Q: How can an antibody grip a helical surface where lysines, arginines and acids lie among hydrophobic side chains? That is the problem posed by the ATP-cone domain of the transcriptional repressor NrdR from Prochlorococcus marinus.

The target sequence: ISVLKKDGSRELFNKDKLVTGISRACEKTTFSREAIIDFVDSIESQIIQDSNKDIKSSQIGELILKGLRKENEVAYIRYASVYRKFNGVKD

The starting Fv: VH: QVQLQQSGAELMKPGASVKISCKSTGYTFTDYYMEWIKQRPGHGLEWIGEIDPEKGETNYNEKFKGKATFTADTSSNTAYMQLSSLTFEDSAVYYCARESDPFDSLNLDYWGQGTSVTVSS VL: DIVMTQSPSSLSASLGGRVTITCKASQDIYNAVGWYQHRPGKGPRLLIHYSSNLHPGIPSRFSGGGSGRDYSFNISNLEPEDIATYYCLQGLPPPTFGGGTKLEIK

The predicted pose of the binder on its target:
């Protein structure tokens, strides 16, 4: 599965990158590393179910936001804040 | 050209406080996190913490809570780190570094030149 | 805290040669590792991010890889400017550095 980045580049989907990004964005929350790993596995399953070839990075971001809102409200707020800051600035 | 220019070397007494500056040019200061790194001779590098200059939010390594305090002045594009209650263990070179993507591997893409702090009686 | 065990602590190699530096994490770090070059009197320079991604402007003779707990960094076709100390940095909270590798060219 390929991820289409906003700048038009491509990379292979790698759930490890989701683990690292969520871990760093959600630092200072009760969202444990074990819970993050389980959450990322569920996101990967949704991506595989819905998209077999290509998915936009923005679609992955929206899946994470939707899922975090259900799993841990504080983690959701933290992730959304960081995500919107860095996705809103594209050079 | 992104540049991080740090303040000069400091010679300090135990128990004093010191404030190190890191002036940013060549990019939008508020768009990136600023990280602080300690290099003590013979002990490698340690991450002290970070600040979001836009919001003033800080995140400290537990080892440095109460020791280091970060601030940022968006009018001068300058980040600051204050070290309080200095001891001989605070003698080190201190770096500021820009973090380019919080969703990657902590990408410290530009670093200041370092500020030497020497604590001696 | 995740401990990054970097090996070797120093090494010596010939111009045009190849060297390999490793970092082993005390737990899985999911490729969240970068490699940095530190020449005396200067701030460190980012070479590789996220295990294997070459930072823009860095020559392709630098490379990285690995997974899980085991990561490696390679320099091929060694040049005199490569004399430096090299560090790995893992980015999971709290970020931690490897102990460094001092490279000399003989």
């Amino acid at each position: 599965i390929s991820v289409l980045k906003k700048d038009g580049s491509r990379e292979l989907f790698n759930k490890d990158k989701l683990v690292t990004g969520i871990s760093r964005a959600c630092e200072k929350t009760t969202f444990s590393r074990e819970a993050i790993i389980d959450f990322v596995d569920s996101i990967e399953s949704q991506i595989i179910q819905d998209s077999n070839k290509d998915i936009k990075s923005s679609q992955i971001g929206e899946l994470i936001l939707k899922g975090l809102r259900k799993e841990n409200e504080v983690a959701y707020i933290r992730y959304a804040s960081v995500y919107r800051k860095f996705n809103g600035v594209k050079d | 050209q992104v540049q991080l220019q740090q303040s000069g070397a400091e010679l300090m007494k135990p128990g004093a406080s010191v404030k190190i500056s890191c002036k940013s040019t060549g990019y939008t200061f508020t768009d990136y996190y600023m990280e602080w790194i300690k290099q003590r001779p013979g002990h490698g590098l340690e991450w002290i913490g970070e600040i979001d200059p836009e919001k003033g939010e800080t995140n400290y390594n537990e080892k440095f809570k109460g020791k280091a305090t970060f601030t940022a002045d968006t009018s001068s594009n300058t980040a600051y780190m204050q070290l309080s209650s200095l001891t001989f263990e605070d003698s080190a070179v201190y770096y500021c570094a820009r973090e380019s993507d919080p969703f990657d591997s902590l990408n410290l893409d530009y670093w200041g030149q370092g500020t030497s702090v020497t604590v001696s009686s | 805290d995740i401990v990054m065990t970097q090996s070797p602590s120093s090494l010596s190699a010939s111009l045009g040669g190849r060297v390999t530096i490793t970092c082993k994490a005390s737990q899985d770090i999911y490729n969240a590792v970068g490699w940095y070059q530190h020449r005396p009197g200067k701030g460190p320079r980012l070479l590789i991010h996220y295990s294997s991604n070459l930072h823009p402007g860095i020559p392709s003779r630098f490379s990285g890889g690995g997974s899980g707990r085991d990561y490696s960094f390679n320099i091929s076709n060694l040049e005199p400017e490569d004399i430096a100390t090299y560090y790995c940095l893992q980015g999971l909270p709290p970020p931690t550095f490897g102990g460094g590798t001092k490279l000399e060219i003989k």

A: It has to cover nonpolar surface while accommodating the charges around it. All structures and binding outcomes here are computed, not measured. Numbering runs sequentially along each chain, and each step starts from the working design, the best so far.

Q: VH P102 contacts target V82 and F86, its backbone hydrogen-bonding to target R24, which VH L106 also touches. Which way does binding move with P102F and L106Q?

A: Predicted binding improves, and both replacements enter the working design. F102 keeps those contacts and also lies against target R24 and A25. Q106 has no steady partner, while VH E35 and E50 gain salt bridges to R24. The ring probably fills the site better, though neither replacement is tested alone.

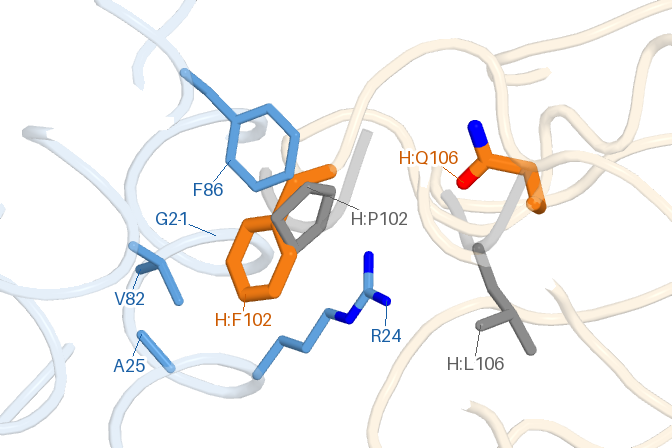
VH P102F and L106Q near target R24, A25, V82 and F86, with old side chains gray, new ones orange and target residues blue. The close-ups each come from a single predicted structure, whose polar contacts are dashed; the text goes by what most predictions agree on, which may be fewer bonds.

Q: VL Y30 rests against target D16, V19 and I37. How would you characterise VL Y30K?

A: Predicted binding is severely impaired. K30 touches only D16, and VL N31 and A32 lose their contacts with target D16 and T20. A nearby acid apparently cannot compensate for uncovering the hydrophobic patch.

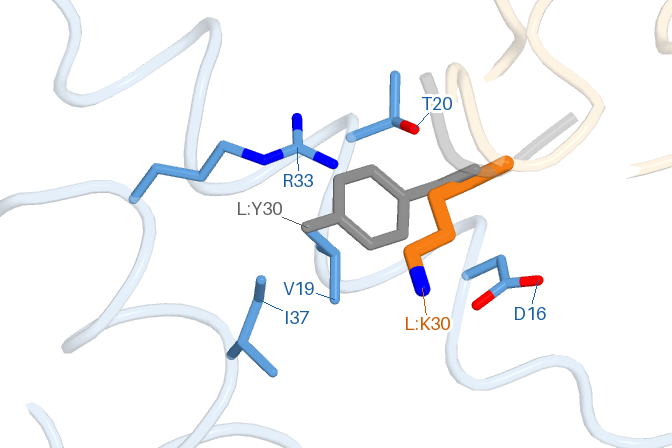
VL Y30K with target D16, V19 and I37.

Q: VH Y33 touches target K85 and F86, and VH F102 touches target R24, A25, V82 and F86. What do Y33K and F102Q do to the interaction?

A: They loosen it greatly in the prediction, leaving no reliable bound structure. Removing both rings beside F86 is a plausible cause, but their shares cannot be separated.

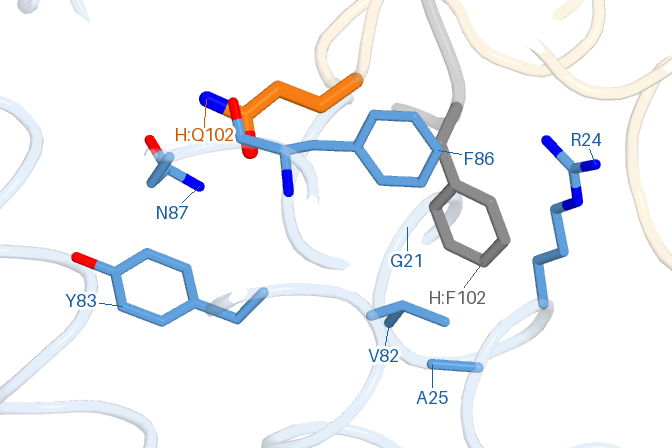
VH F102Q, laid onto the earlier design's pose, with target R24, V82 and F86.

Q: VL Q27 only grazes target R33. Does VL Q27Y weaken or strengthen the grip?

A: Neither: the predicted grip is essentially unchanged, so Q27 stays. Tyrosine also just brushes R33, suggesting a peripheral position.

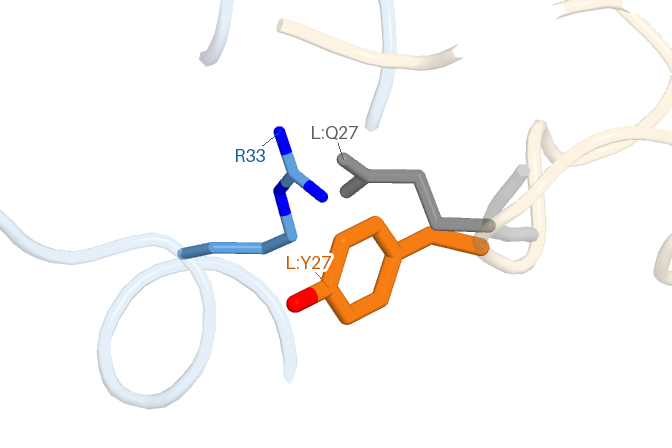
VL Q27Y with target R33.

Q: VH F102 sits between target R24 and F86, and VL P93 meets target S23, R24 and E27. Is the variant with F102Y and P93R worse than the working design?

A: Yes, it is predicted to be far worse, with no dependable placement on the target. A buried hydroxyl or a bulky cation beside R24 could be responsible.

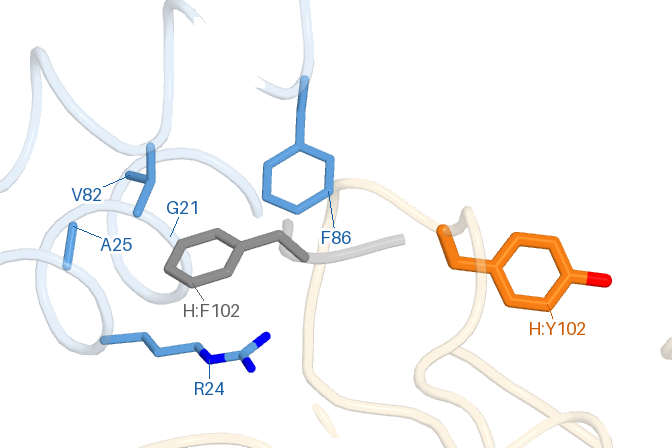
VH F102Y, laid onto the earlier design's pose, with target R24, V82 and F86.

Q: VH E50 forms a salt bridge with target R24, and VL Y30 covers target D16, V19 and I37. With E50K and Y30F, does the binder hold on as well?

A: Yes, and even better by prediction, so both are carried forward. F30 keeps the patch covered and adds target R33, while VH N59 gains a hydrogen bond to target K28. K50 puts like charge near R24, and the VH E35 salt bridge disappears too. Phenylalanine may suit the patch better, but neither replacement can claim the gain alone.

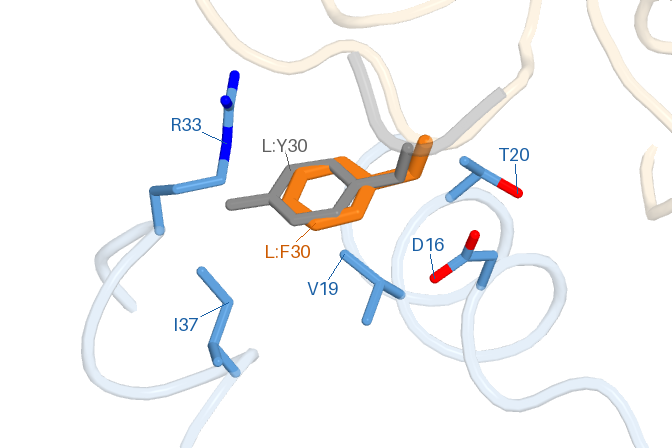
VL Y30F with target D16, V19, R33 and I37.

Q: VL N53 has no steady contact, and VL P93 touches target S23, R24 and E27. Which way does binding go with N53K and P93F?

A: Predicted binding deteriorates. K53 pairs with target E11 but approaches the positive target K17, and F93 retains only E27. Either the repulsion or the lost fit could outweigh the new salt bridge.

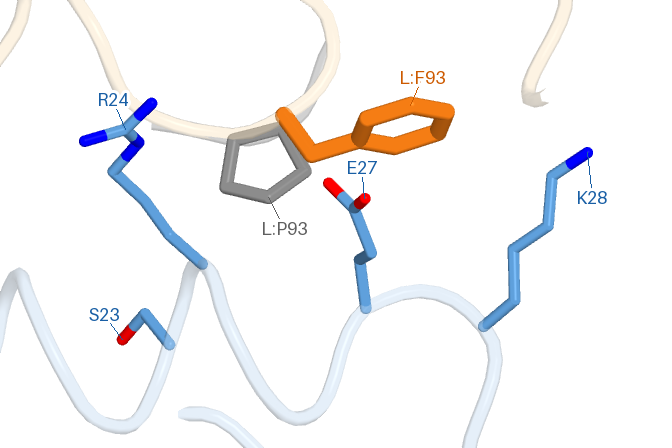
VL P93F with target S23, R24 and E27.

Q: VH Y33 lies against target K85 and F86, and VH N59 hydrogen-bonds to target E27 and K28. What is the outcome of Y33E and N59D?

A: Binding is predicted to be badly impaired, and no credible complex emerges. Although both acids could have lysine neighbours, E33 gives up the ring beside F86 and D59 may repel E27.

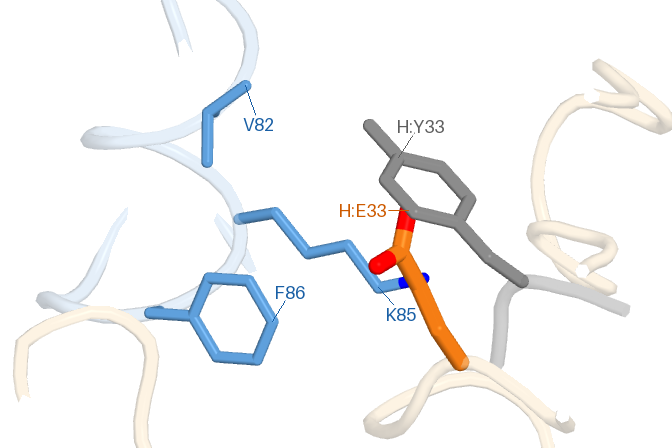
VH Y33E with target V82, K85 and F86.

Q: The backbone of VL G91 hydrogen-bonds to target R24, and VH Y33 meets target K85 and F86. What do VL G91A and VH Y33Q do to the interaction?

A: They loosen the modelled interaction drastically, leaving the binder's position uncertain. Another polar residue at VH 33 makes loss of that ring a suspect, though alanine may contribute.

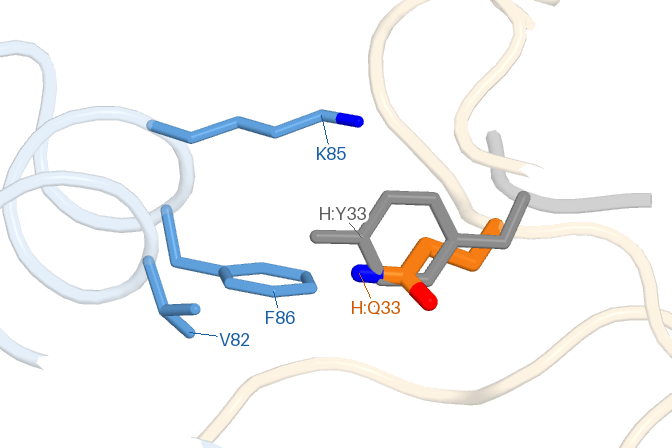
VH Y33Q with target V82, K85 and F86.

Q: VL Y50 leans on target K17 and hydrogen-bonds to its backbone. Does VL Y50R weaken or strengthen the grip?

A: It strengthens the predicted grip and joins the working design. R50 still lies along K17 and now hydrogen-bonds to target T20. Arginine's long chain probably preserves packing while its tip reaches a new partner, despite the like charge.

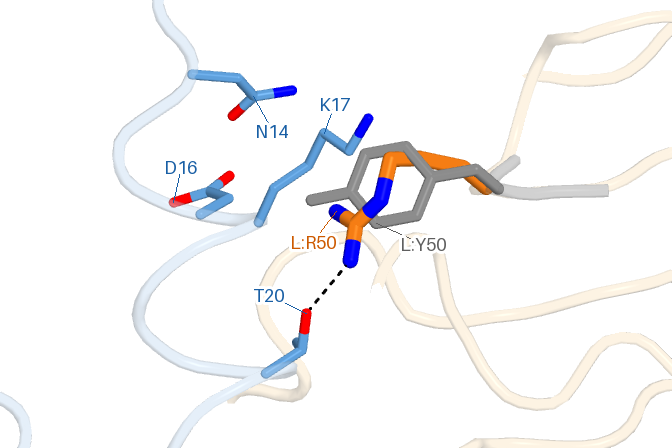
VL Y50R with target D16, K17 and T20.

Q: VL N31 hydrogen-bonds to target D16. Is VL N31R worse than the working design?

A: No, it is predicted to be equivalent, and N31 stays. R31 forms a salt bridge with D16 and a hydrogen bond to target N14. Such bonds may only repay the cost of displacing water and fixing a flexible side chain.

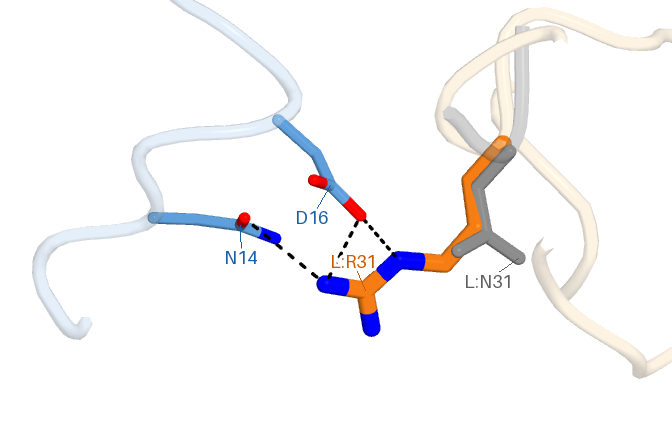
VL N31R with target N14 and D16.

Q: VL P95 makes no steady target contact. Does VL P95G hold on as well?

A: Yes, just as well in the prediction, and P95 is retained. Glycine makes no steady contact either. A hydrogen bond that VH Q106 makes to target R24 in the working design disappears without evident cost.

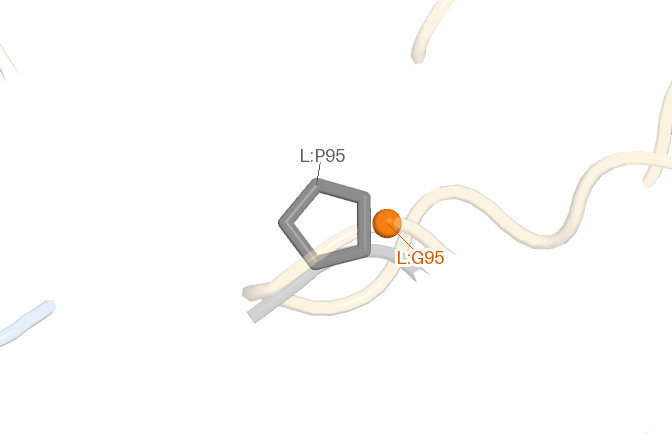
VL P95G, with no target residue close enough to be drawn.

Q: VH Y33 contacts target K85 and F86, and VH F102 contacts target R24, A25, V82 and F86. Which way does binding move with Y33L and F102M?

A: Predicted binding deteriorates. L33 loses K85 and M102 loses A25, although VH K50 gains a salt bridge to target E27 and the CDR-H3 backbone makes new bonds to R24. These nonpolar side chains seem to preserve the complex while filling it less well than rings.

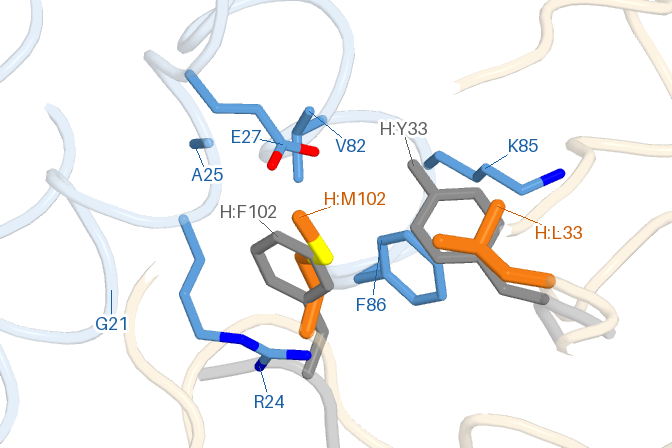
VH Y33L and F102M with target A25, V82, K85 and F86.

Q: Besides those side-chain contacts, VH F102 bonds to target R24 through its backbone. How would you characterise VH F102K?

A: Predicted binding is greatly impaired. Only the backbone bond survives at this position, and VL G91 loses its bond to R24. This single replacement suggests that the site needs hydrophobic filling and tolerates a cation poorly.

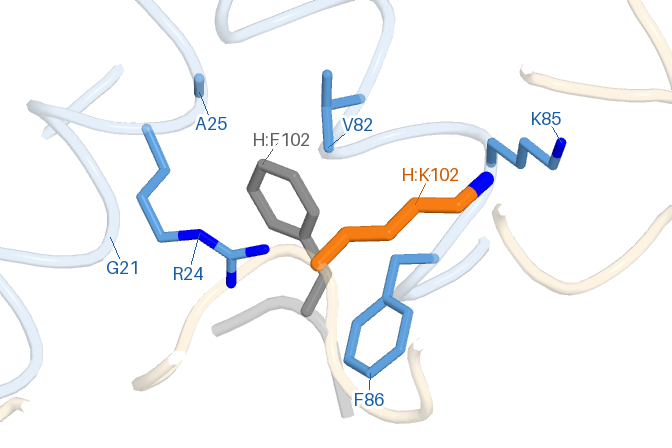
VH F102K with target R24, A25, V82 and F86.

Q: VH F103 nestles among target G21, Y79, V82, Y83 and F86, and VL R50 contacts target K17 and T20. What do F103W and R50S do to the interaction?

A: They are predicted to loosen it. W103 loses Y83, S50 has no steady partner, and VH S105, VH Q106 and VL G91 lose their bonds to target R24. Tryptophan may be too large, serine too short, or both.

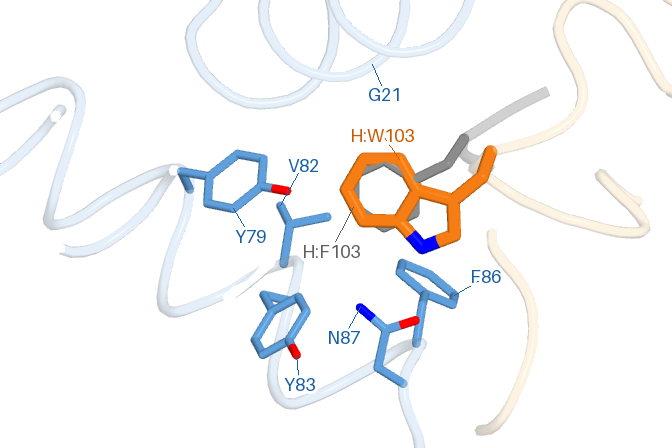
VH F103W with target G21, Y79, V82, Y83 and F86.

Q: The backbone of VL D28 hydrogen-bonds to target R33. Does VL D28A weaken or strengthen the grip?

A: Neither, by prediction, so D28 remains. A28 has no steady contact, which suggests that this bond contributes little.

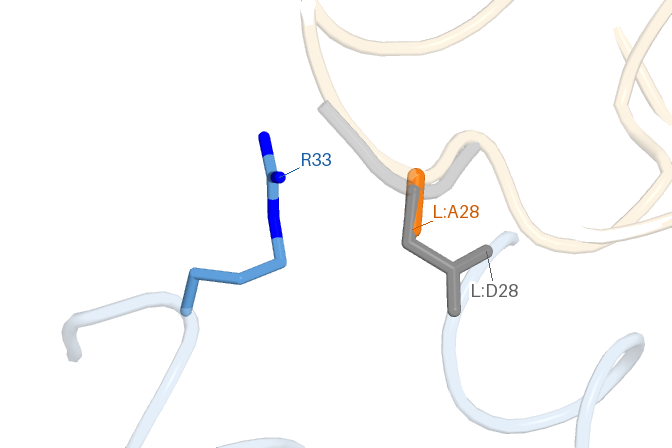
VL D28A with target R33.

Q: VL G91 bonds to target R24 through its backbone. Is VL G91Q worse than the working design?

A: No, predicted binding is equivalent, and G91 stays. Q91 scarcely reaches R24, and VH S105 and Q106 lose their bonds to it. However, Q106 finds target T20, and VH D104 pairs with target K5 while nearing target E11. The polar contacts seem able to rearrange, so glycine looks dispensable.

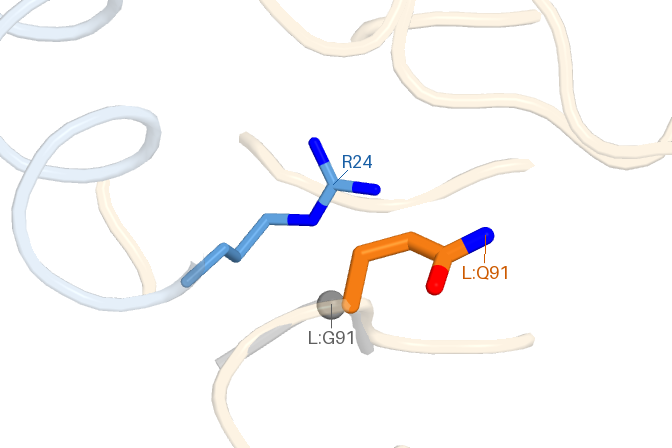
VL G91Q with target R24.

Q: VL P93 sits against target S23, R24 and E27. Does VL P93F, by itself, hold on as well?

A: No, it is expected to hold on less well. F93 again touches only E27, and new contacts from VH K50 to E27 and VH Q106 to R24 do not make up for it. Compact proline probably fits this helix face better.

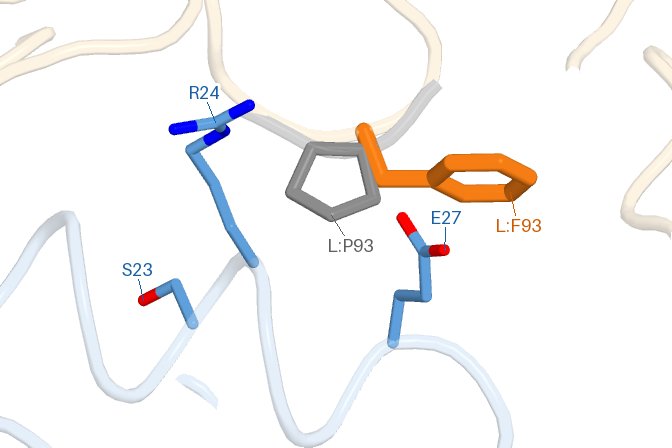
VL P93F with target S23, R24 and E27.

Q: Which design is best overall?

A: The one carrying VH E50K, P102F and L106Q with VL Y30F and Y50R. It has a confidently modelled interface and is predicted to bind far better than the start.

Its sequence: VH: QVQLQQSGAELMKPGASVKISCKSTGYTFTDYYMEWIKQRPGHGLEWIGKIDPEKGETNYNEKFKGKATFTADTSSNTAYMQLSSLTFEDSAVYYCARESDFFDSQNLDYWGQGTSVTVSS VL: DIVMTQSPSSLSASLGGRVTITCKASQDIFNAVGWYQHRPGKGPRLLIHRSSNLHPGIPSRFSGGGSGRDYSFNISNLEPEDIATYYCLQGLPPPTFGGGTKLEIK

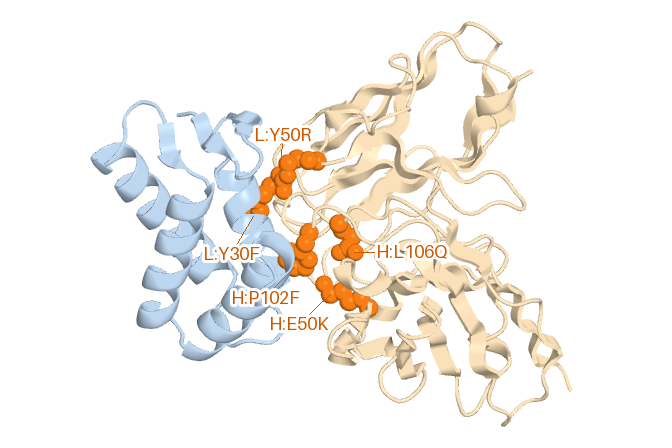
The whole final complex, with the target pale blue, the binder pale orange and side chains that differ from the start as orange spheres.

Q: What does this target want from a binder?

A: The predictions favor aromatic side chains on its hydrophobic patches: phenylalanines at VH 102 and 103 around target V82 and F86, tyrosine at VH 33 against target K85 and F86, and a ring at VL 30 over target V19 and I37. The evidence for VH 33 and 103 comes only from paired replacements.

They also favor compact proline at VL 93 and arginine at VL 50, reaching target T20. VH E99 pairs with target R24, and VH D52 and E54 with target K85, though these acids go untested. VL 27, 28, 31, 91 and 95 tolerate change without gain.

The changes to avoid are lysine at VH 102 or VL 30, a bulky ring at VL 93, and probably polar substitutes for the ring at VH 33. A new salt bridge is no reason to expect tighter binding, especially when it comes at the cost of close packing.